The starting design is a nanobody modelled against a bacterial VRR-NUC domain-containing protein, with all three CDR loops gathered around one target helix. Every structure and binding outcome here comes from prediction, and none from measurement.

Target sequence: MRERDIQALIKQYLQLKGWFVVKIHQSLGSYRGIADLYALKDGEHVWIEVKTPKGRTSKYQERFKEEIESHGGRYIVARGIEDLQKAGL

Starting nanobody: QVQLVESGGGLVQPGGRLRLSCAASGFTSNMILMQWYRQSPGTERELVAAILTAVGLTDYGDSVKGRFTISRDNAKTTVYLEMNSLKPEDTATYYCSARDGDDRYWGRGTQVTVSS

Residues are numbered sequentially along each chain, without an antibody numbering scheme. The nanobody's Leu33, Ala50, Leu57 and Asp59 surround the target's Leu16, while its Leu52 and Val55 extend the packing toward target Tyr13 and Leu9. On either side, its Asp59 and Asp102 form salt bridges with target Lys17 and Lys11, respectively. All substitutions are in the nanobody, and each mutant is compared with the parent sequence, the best design so far, which changes only when a mutant improves on it.

Does a mutant with threonine in place of Ile32 and asparagine in place of Asp102 bind more tightly or more loosely? Ile32 in CDR1 only grazes target Gln12, while Asp102 in CDR3 pairs with target Lys11. More loosely, by prediction, and no reliable binding position emerges. Asparagine lacks the charge for a salt bridge, a plausible cause, though the threonine may contribute.

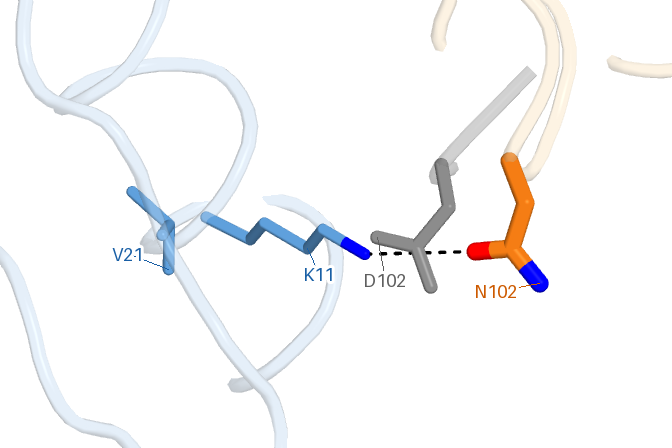
Asparagine in place of Asp102 near target Lys11 and Val21, with the old side chain gray, the new one orange and target residues blue. Throughout, dashed lines are the polar contacts of just the one model drawn; the discussion ignores those that don't recur across predictions.

Is serine in place of Met31, whose backbone hydrogen-bonds to target Gln12, good or bad for binding? Neither, in the prediction, so the parent sequence stays. Serine keeps the backbone bond and adds a side-chain bond to Gln12. Elsewhere, nanobody Ala50 and Gly101 lose their contacts with target Leu16 and Gln15, perhaps cancelling the gain.

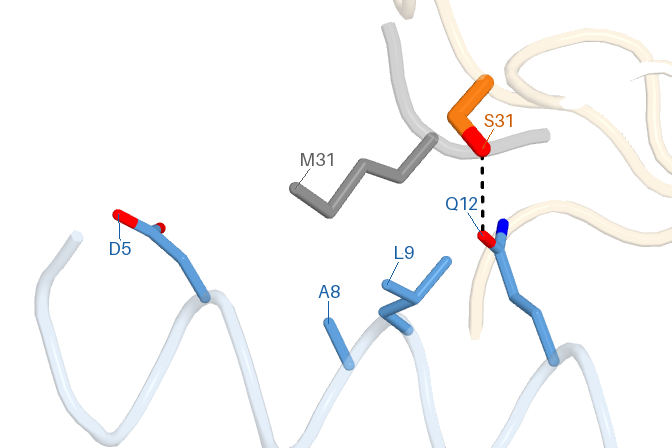
Serine in place of Met31, with target Asp5, Ala8, Leu9 and Gln12.

Is the nanobody a tighter or a looser binder with lysine in place of Leu33 and alanine in place of Gly101? Leu33 rests against target Gln15 and Leu16, and the Gly101 backbone bonds to that same glutamine. It is predicted to be far looser and cannot be placed with confidence. Burying a charge beside a leucine is probably costly, although the alanine's effect cannot be separated.

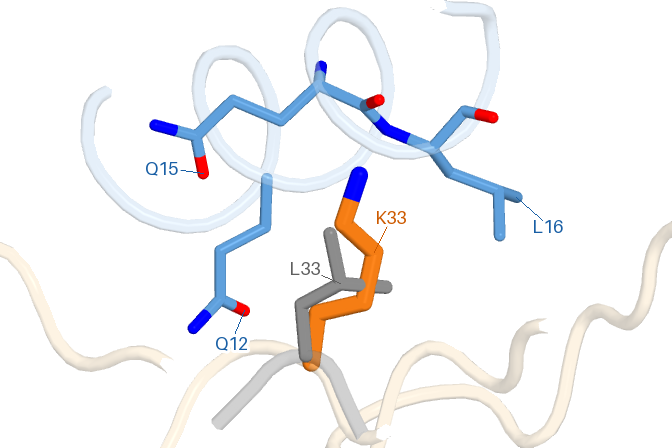
Lysine in place of Leu33, laid onto the earlier design's pose, with target Gln12, Gln15 and Leu16.

Do glycine in place of Leu57 and glutamate in place of Asp59 leave binding unchanged? In CDR2, Leu57 covers target Tyr13 and Leu16, while Asp59 meets target Leu16 and Lys17. No, predicted binding falls sharply, leaving no dependable pose. Glycine removes a hydrophobic side chain, and the longer glutamate may misplace the charge, so either could be responsible.

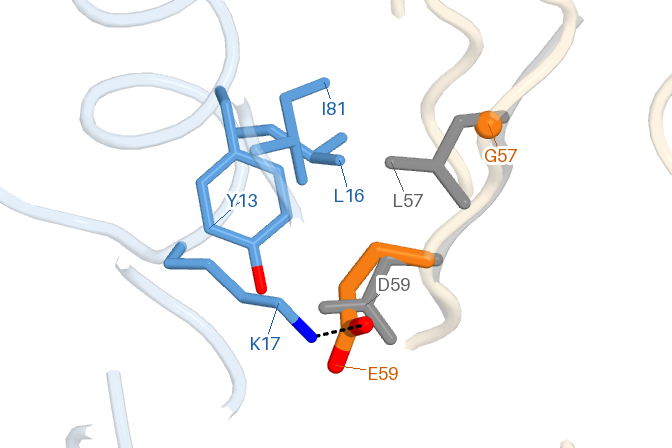
Glycine in place of Leu57 and glutamate in place of Asp59, with target Tyr13, Leu16, Lys17 and Ile81.

Does aspartate in place of Gly101, which holds target Gln15 through its backbone, make a better or a worse binder? A better one, as computed, and this mutant becomes the parent sequence. Asp101 preserves the backbone bond and joins its neighbour Asp102 in pairing with target Lys11. The extra negative charge beside that lysine probably explains the gain.

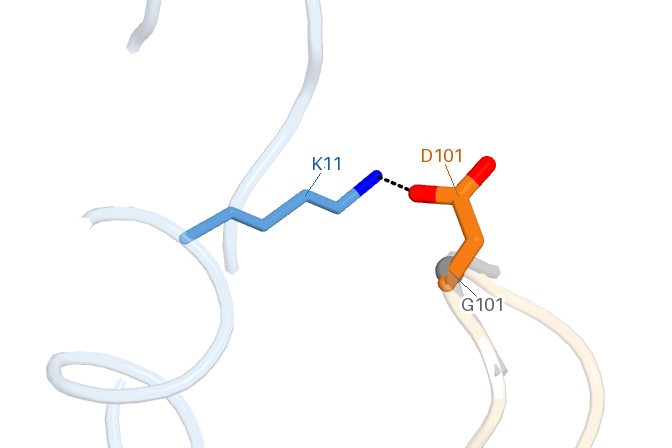
Aspartate in place of Gly101, with target Lys11.

Does the nanobody bind more tightly or more loosely with isoleucine in place of Leu52, which now lies against target Gln12, Tyr13 and Leu16? Neither; it is expected to bind about as well, and leucine stays. Isoleucine touches the same residues, suggesting that this spot accepts either branching pattern in a hydrophobic side chain of this size.

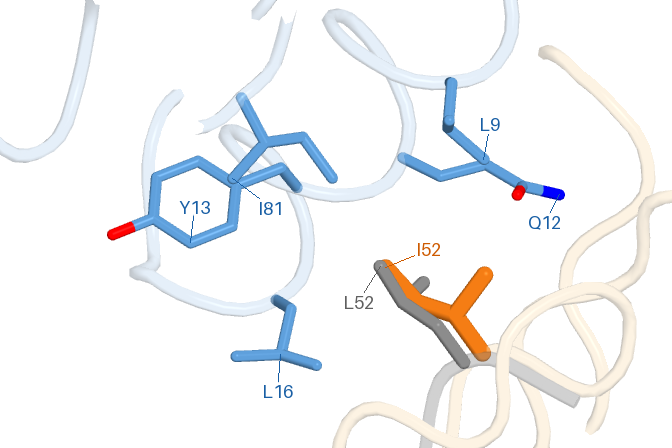
Isoleucine in place of Leu52, with target Leu9, Gln12, Tyr13, Leu16 and Ile81.

Is it good or bad to have glutamate in place of Asp101, the partner of target Lys11 and Gln15? Bad for predicted binding. The salt bridge and backbone bond both survive, but nanobody Leu57 loses contact with target Leu16. The local contacts do not explain the decline, though a longer side chain might shift how the nanobody sits.

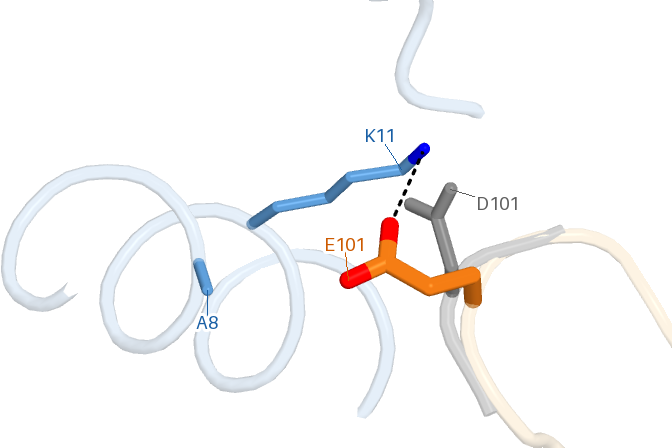
Glutamate in place of Asp101, with target Ala8 and Lys11.

Is binding tighter or looser with methionine in place of Leu33, glycine in place of Leu57 and glutamate in place of Asp59? Each original residue touches target Leu16, among other partners. Modelled binding is much looser, and the pose is uncertain. The two CDR2 substitutions already fare badly without methionine, so this says little about methionine itself.

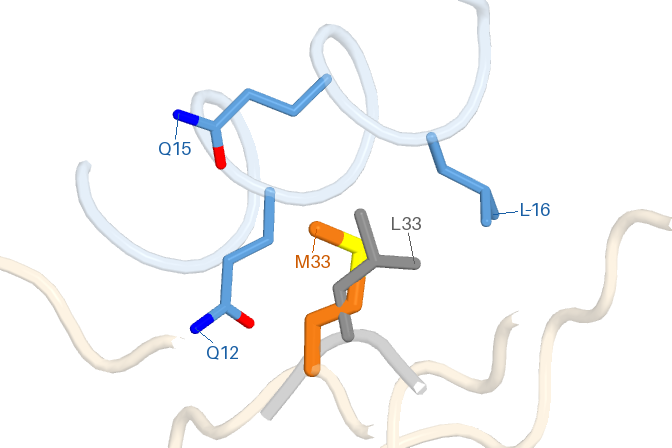
Methionine in place of Leu33, with target Gln12, Gln15 and Leu16.

Is binding unchanged by alanine in place of Ile51 and glutamine in place of Leu52? Ile51 has no lasting target contact, whereas Leu52 meets target Gln12, Tyr13 and Leu16. No, computed binding drops steeply, with no convincing arrangement of the complex. Polar glutamine may suit this hydrophobic patch poorly, and alanine may weaken the loop's internal support.

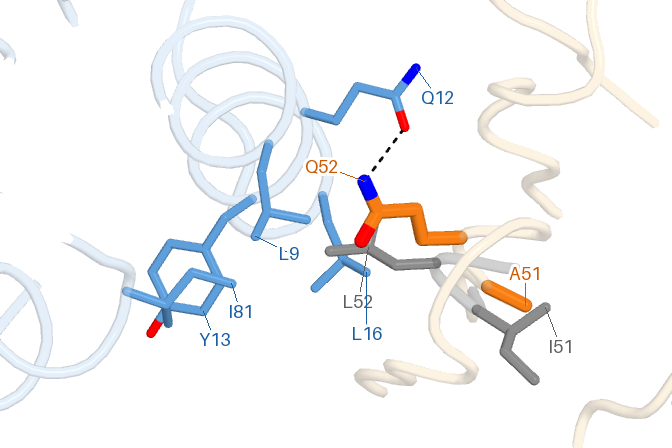
Alanine in place of Ile51 and glutamine in place of Leu52, with target Leu9, Gln12, Tyr13, Leu16 and Ile81.

Does glutamate in place of Asp102, which pairs with target Lys11, give a better or a worse binder? A worse one, the prediction says. Glu102 finds no stable contact. Nanobody Asp101 switches its backbone bond from target Gln15 to Lys11, and nanobody Leu52 leaves target Leu16. Side-chain length appears to matter here even when the charge is conserved.

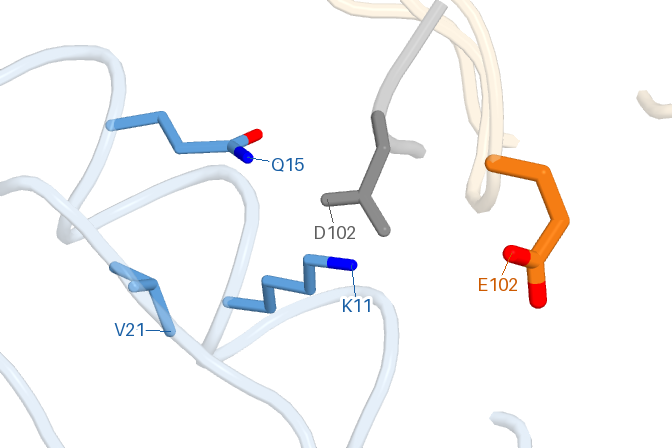
Glutamate in place of Asp102, with target Lys11, Gln15 and Val21.

Does a mutant with isoleucine in place of both Leu52 and Leu57, and serine in place of Thr58, bind more tightly or more loosely? Both leucines touch target Tyr13 and Leu16, while Thr58 makes no consistent contact. More tightly, by prediction, and all three substitutions enter the parent sequence. Ile52 keeps the leucine's contacts, Ile57 holds target Tyr13 while trading Leu16 for Ile81, and Ser58 brushes target Leu16. Reaching this further hydrophobic residue, Ile81, may help, but no substitution can be credited alone.

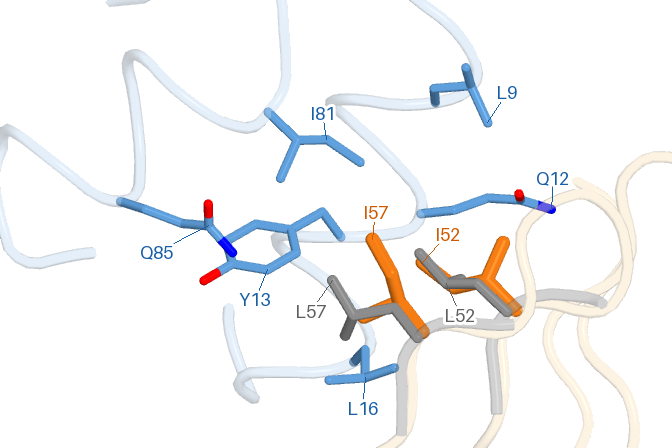
Isoleucine in place of Leu52 and Leu57, with target Leu9, Gln12, Tyr13, Leu16, Ile81 and Gln85.

Is asparagine in place of Leu33, which sits against target Gln15 and Leu16, good or bad for binding? Very bad, as modelled. Asparagine only skims target Gln12, Gln15 and Leu16. It is close to leucine in shape but polar, so this single substitution points to a need for hydrophobic packing here.

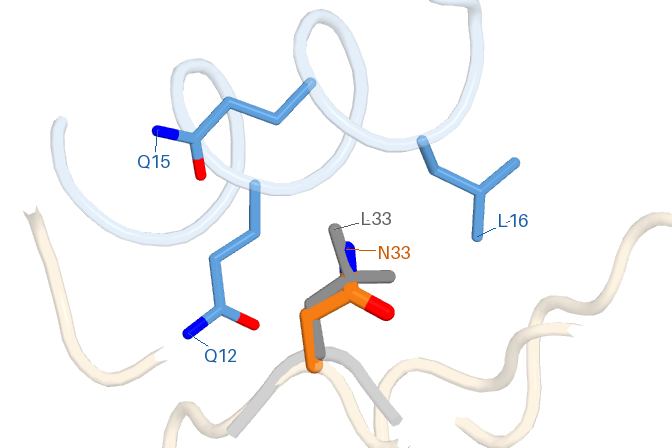
Asparagine in place of Leu33, with target Gln12, Gln15 and Leu16.

Is the binder tighter or looser with leucine in place of Ala50, leucine in place of Ile52 and arginine in place of Ile57? Together, the originals cover target Gln12, Tyr13, Leu16 and Ile81. Far looser is the prediction, without a trustworthy pose. Leu52 is tolerated in earlier designs, so crowding at position 50 or a charge at 57 seems the likelier cause.

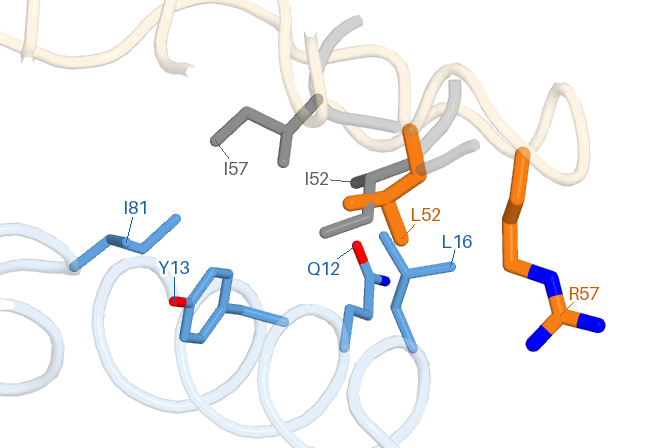
Leucine in place of Ile52 and arginine in place of Ile57, with target Gln12, Tyr13, Leu16 and Ile81.

Does binding stay the same with isoleucine in place of Leu33 and phenylalanine in place of Arg99? Both originals press against target Gln15, and Leu33 also reaches target Leu16. No, expected binding goes down greatly. Ile33 contacts target Gln12 instead, and although Phe99 still meets target Gln15, nanobody Asp101 loses its bond there. Isoleucine's branching near the backbone may spoil the fit, but phenylalanine could share the blame.

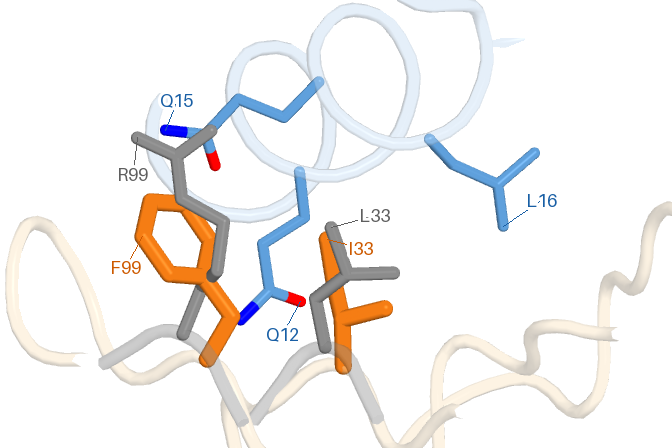
Isoleucine in place of Leu33 and phenylalanine in place of Arg99, with target Gln12, Gln15 and Leu16.

Is the nanobody a better or a worse binder with histidine in place of Arg99, which lies against target Gln15? A much worse one, as computed. Histidine makes only glancing contact with target Gln12 and Gln15, and nanobody Ile57 comes away from target Tyr13 and Ile81. Arginine's long reach may help seat the whole interface.

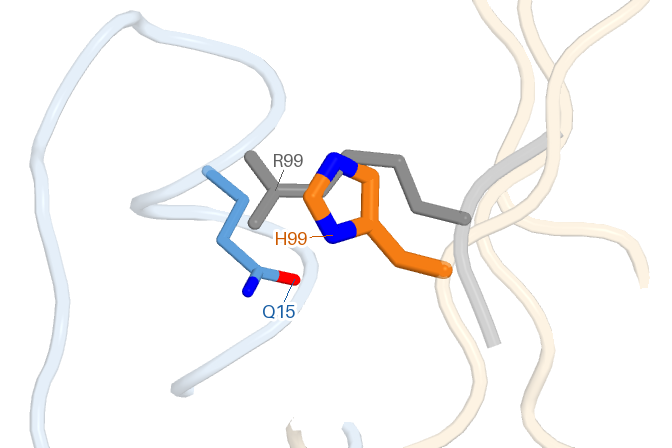
Histidine in place of Arg99, with target Gln15.

Does the nanobody hold on more tightly or more loosely with threonine in place of Ser58 and glycine in place of Asp101? Ser58 grazes target Leu16, and Asp101 engages target Lys11 and Gln15. More loosely, in the prediction. Threonine keeps the light contact and glycine the backbone bond, but this position's salt bridge disappears. That loss is the likely cause, mirroring the earlier gain from aspartate alone.

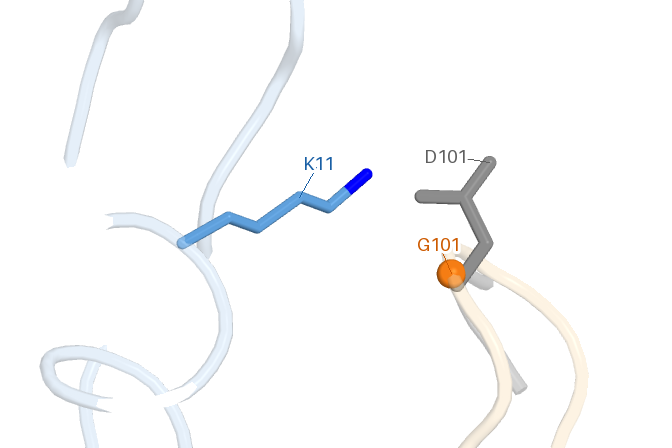
Glycine in place of Asp101, with target Lys11.

Are aspartate in place of Thr28 and serine in place of Met31 good or bad for binding? Thr28 has no regular target partner, while Met31 now leans on target Ala8 and Leu9 besides its backbone bond to Gln12. Good, by prediction, and both join the parent sequence. Ser31 exchanges that packing for a side-chain hydrogen bond to target Gln12, and Asp28 makes no lasting contact. Serine alone is neutral in the starting design, so the gain may depend on Asp28 or on the substitutions adopted since; the contacts do not settle it.

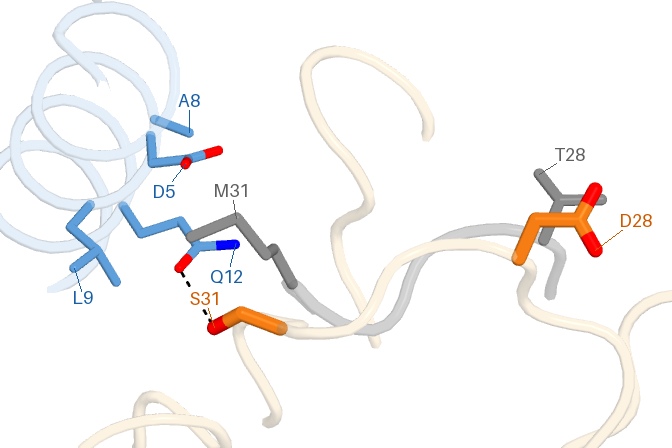
Aspartate in place of Thr28 and serine in place of Met31, with target Asp5, Ala8, Leu9 and Gln12.

Is binding tighter or looser with serine in place of Leu33, still nestled against target Gln15 and Leu16? Far looser, as modelled. Ser33 keeps no steady hold on the target, and nanobody Ser31 loses its side-chain bond to target Gln12. Serine is probably too small and too polar to fill the leucine's space.

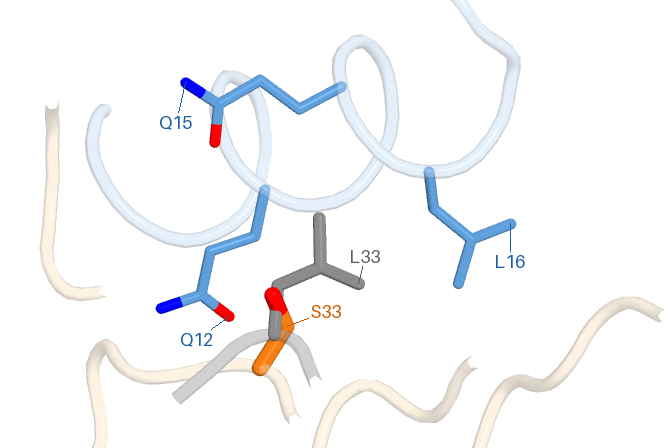
Serine in place of Leu33, with target Gln12, Gln15 and Leu16.

Do leucine in place of Ser31 and glutamine in place of Arg99 leave binding unchanged? Ser31 hydrogen-bonds to target Gln12, and Arg99 rests on target Gln15. No, predicted binding falls a long way. Leu31 retains only the backbone bond, and Gln99 just brushes target Gln12 and Gln15. Given the histidine mutant, losing arginine is a plausible cause, though leucine may add to it.

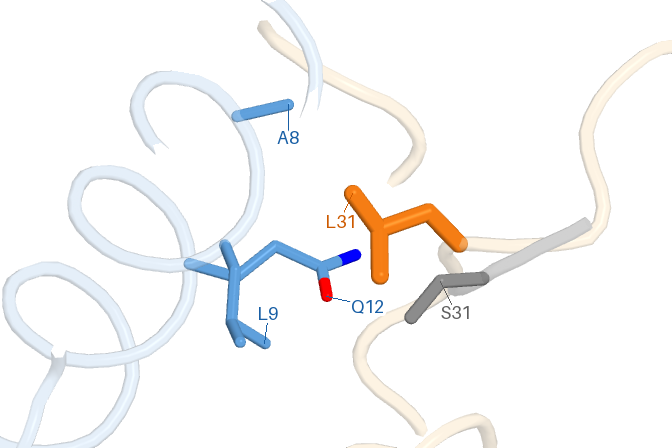
Leucine in place of Ser31, with target Ala8, Leu9 and Gln12.

The best design overall carries Asp28, Ser31, Ile52, Ile57, Ser58 and Asp101. It is predicted to bind far better than the starting nanobody, and its interface is modelled with confidence.

Final nanobody: QVQLVESGGGLVQPGGRLRLSCAASGFDSNSILMQWYRQSPGTERELVAAIITAVGISDYGDSVKGRFTISRDNAKTTVYLEMNSLKPEDTATYYCSARDDDDRYWGRGTQVTVSS

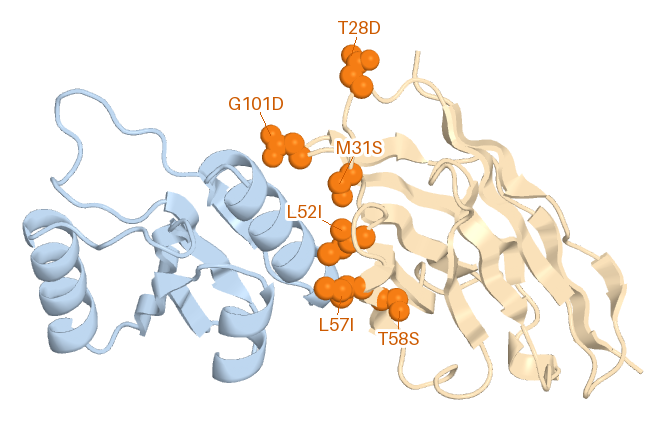
The whole final complex, with the target pale blue, the nanobody pale orange and side chains that differ from the start as orange spheres.

For this target, the predictions favor a hydrophobic centre over its Leu9, Tyr13, Leu16 and Ile81. The nanobody supplies this with leucine at 33, a small alanine at 50, leucine or isoleucine at 52, valine at 55 and isoleucine at 57. The evidence is strongest for Leu33, while Val55 is never varied.

Around that centre, they favor arginine at nanobody position 99 against target Gln15, aspartates at 101 and 102 facing target Lys11, and aspartate at 59 facing target Lys17. Serine at 31 offers a hydrogen bond to target Gln12, though its benefit appears only in the mutant that also has Asp28.

The clearest things to avoid in the nanobody are small polar residues at 33, histidine at 99 and the longer glutamate at 101 or 102. Mutants with several substitutions also caution, less directly, against other replacements of Arg99, bulk at 50, a polar residue at 52, and glycine or a positive charge at 57.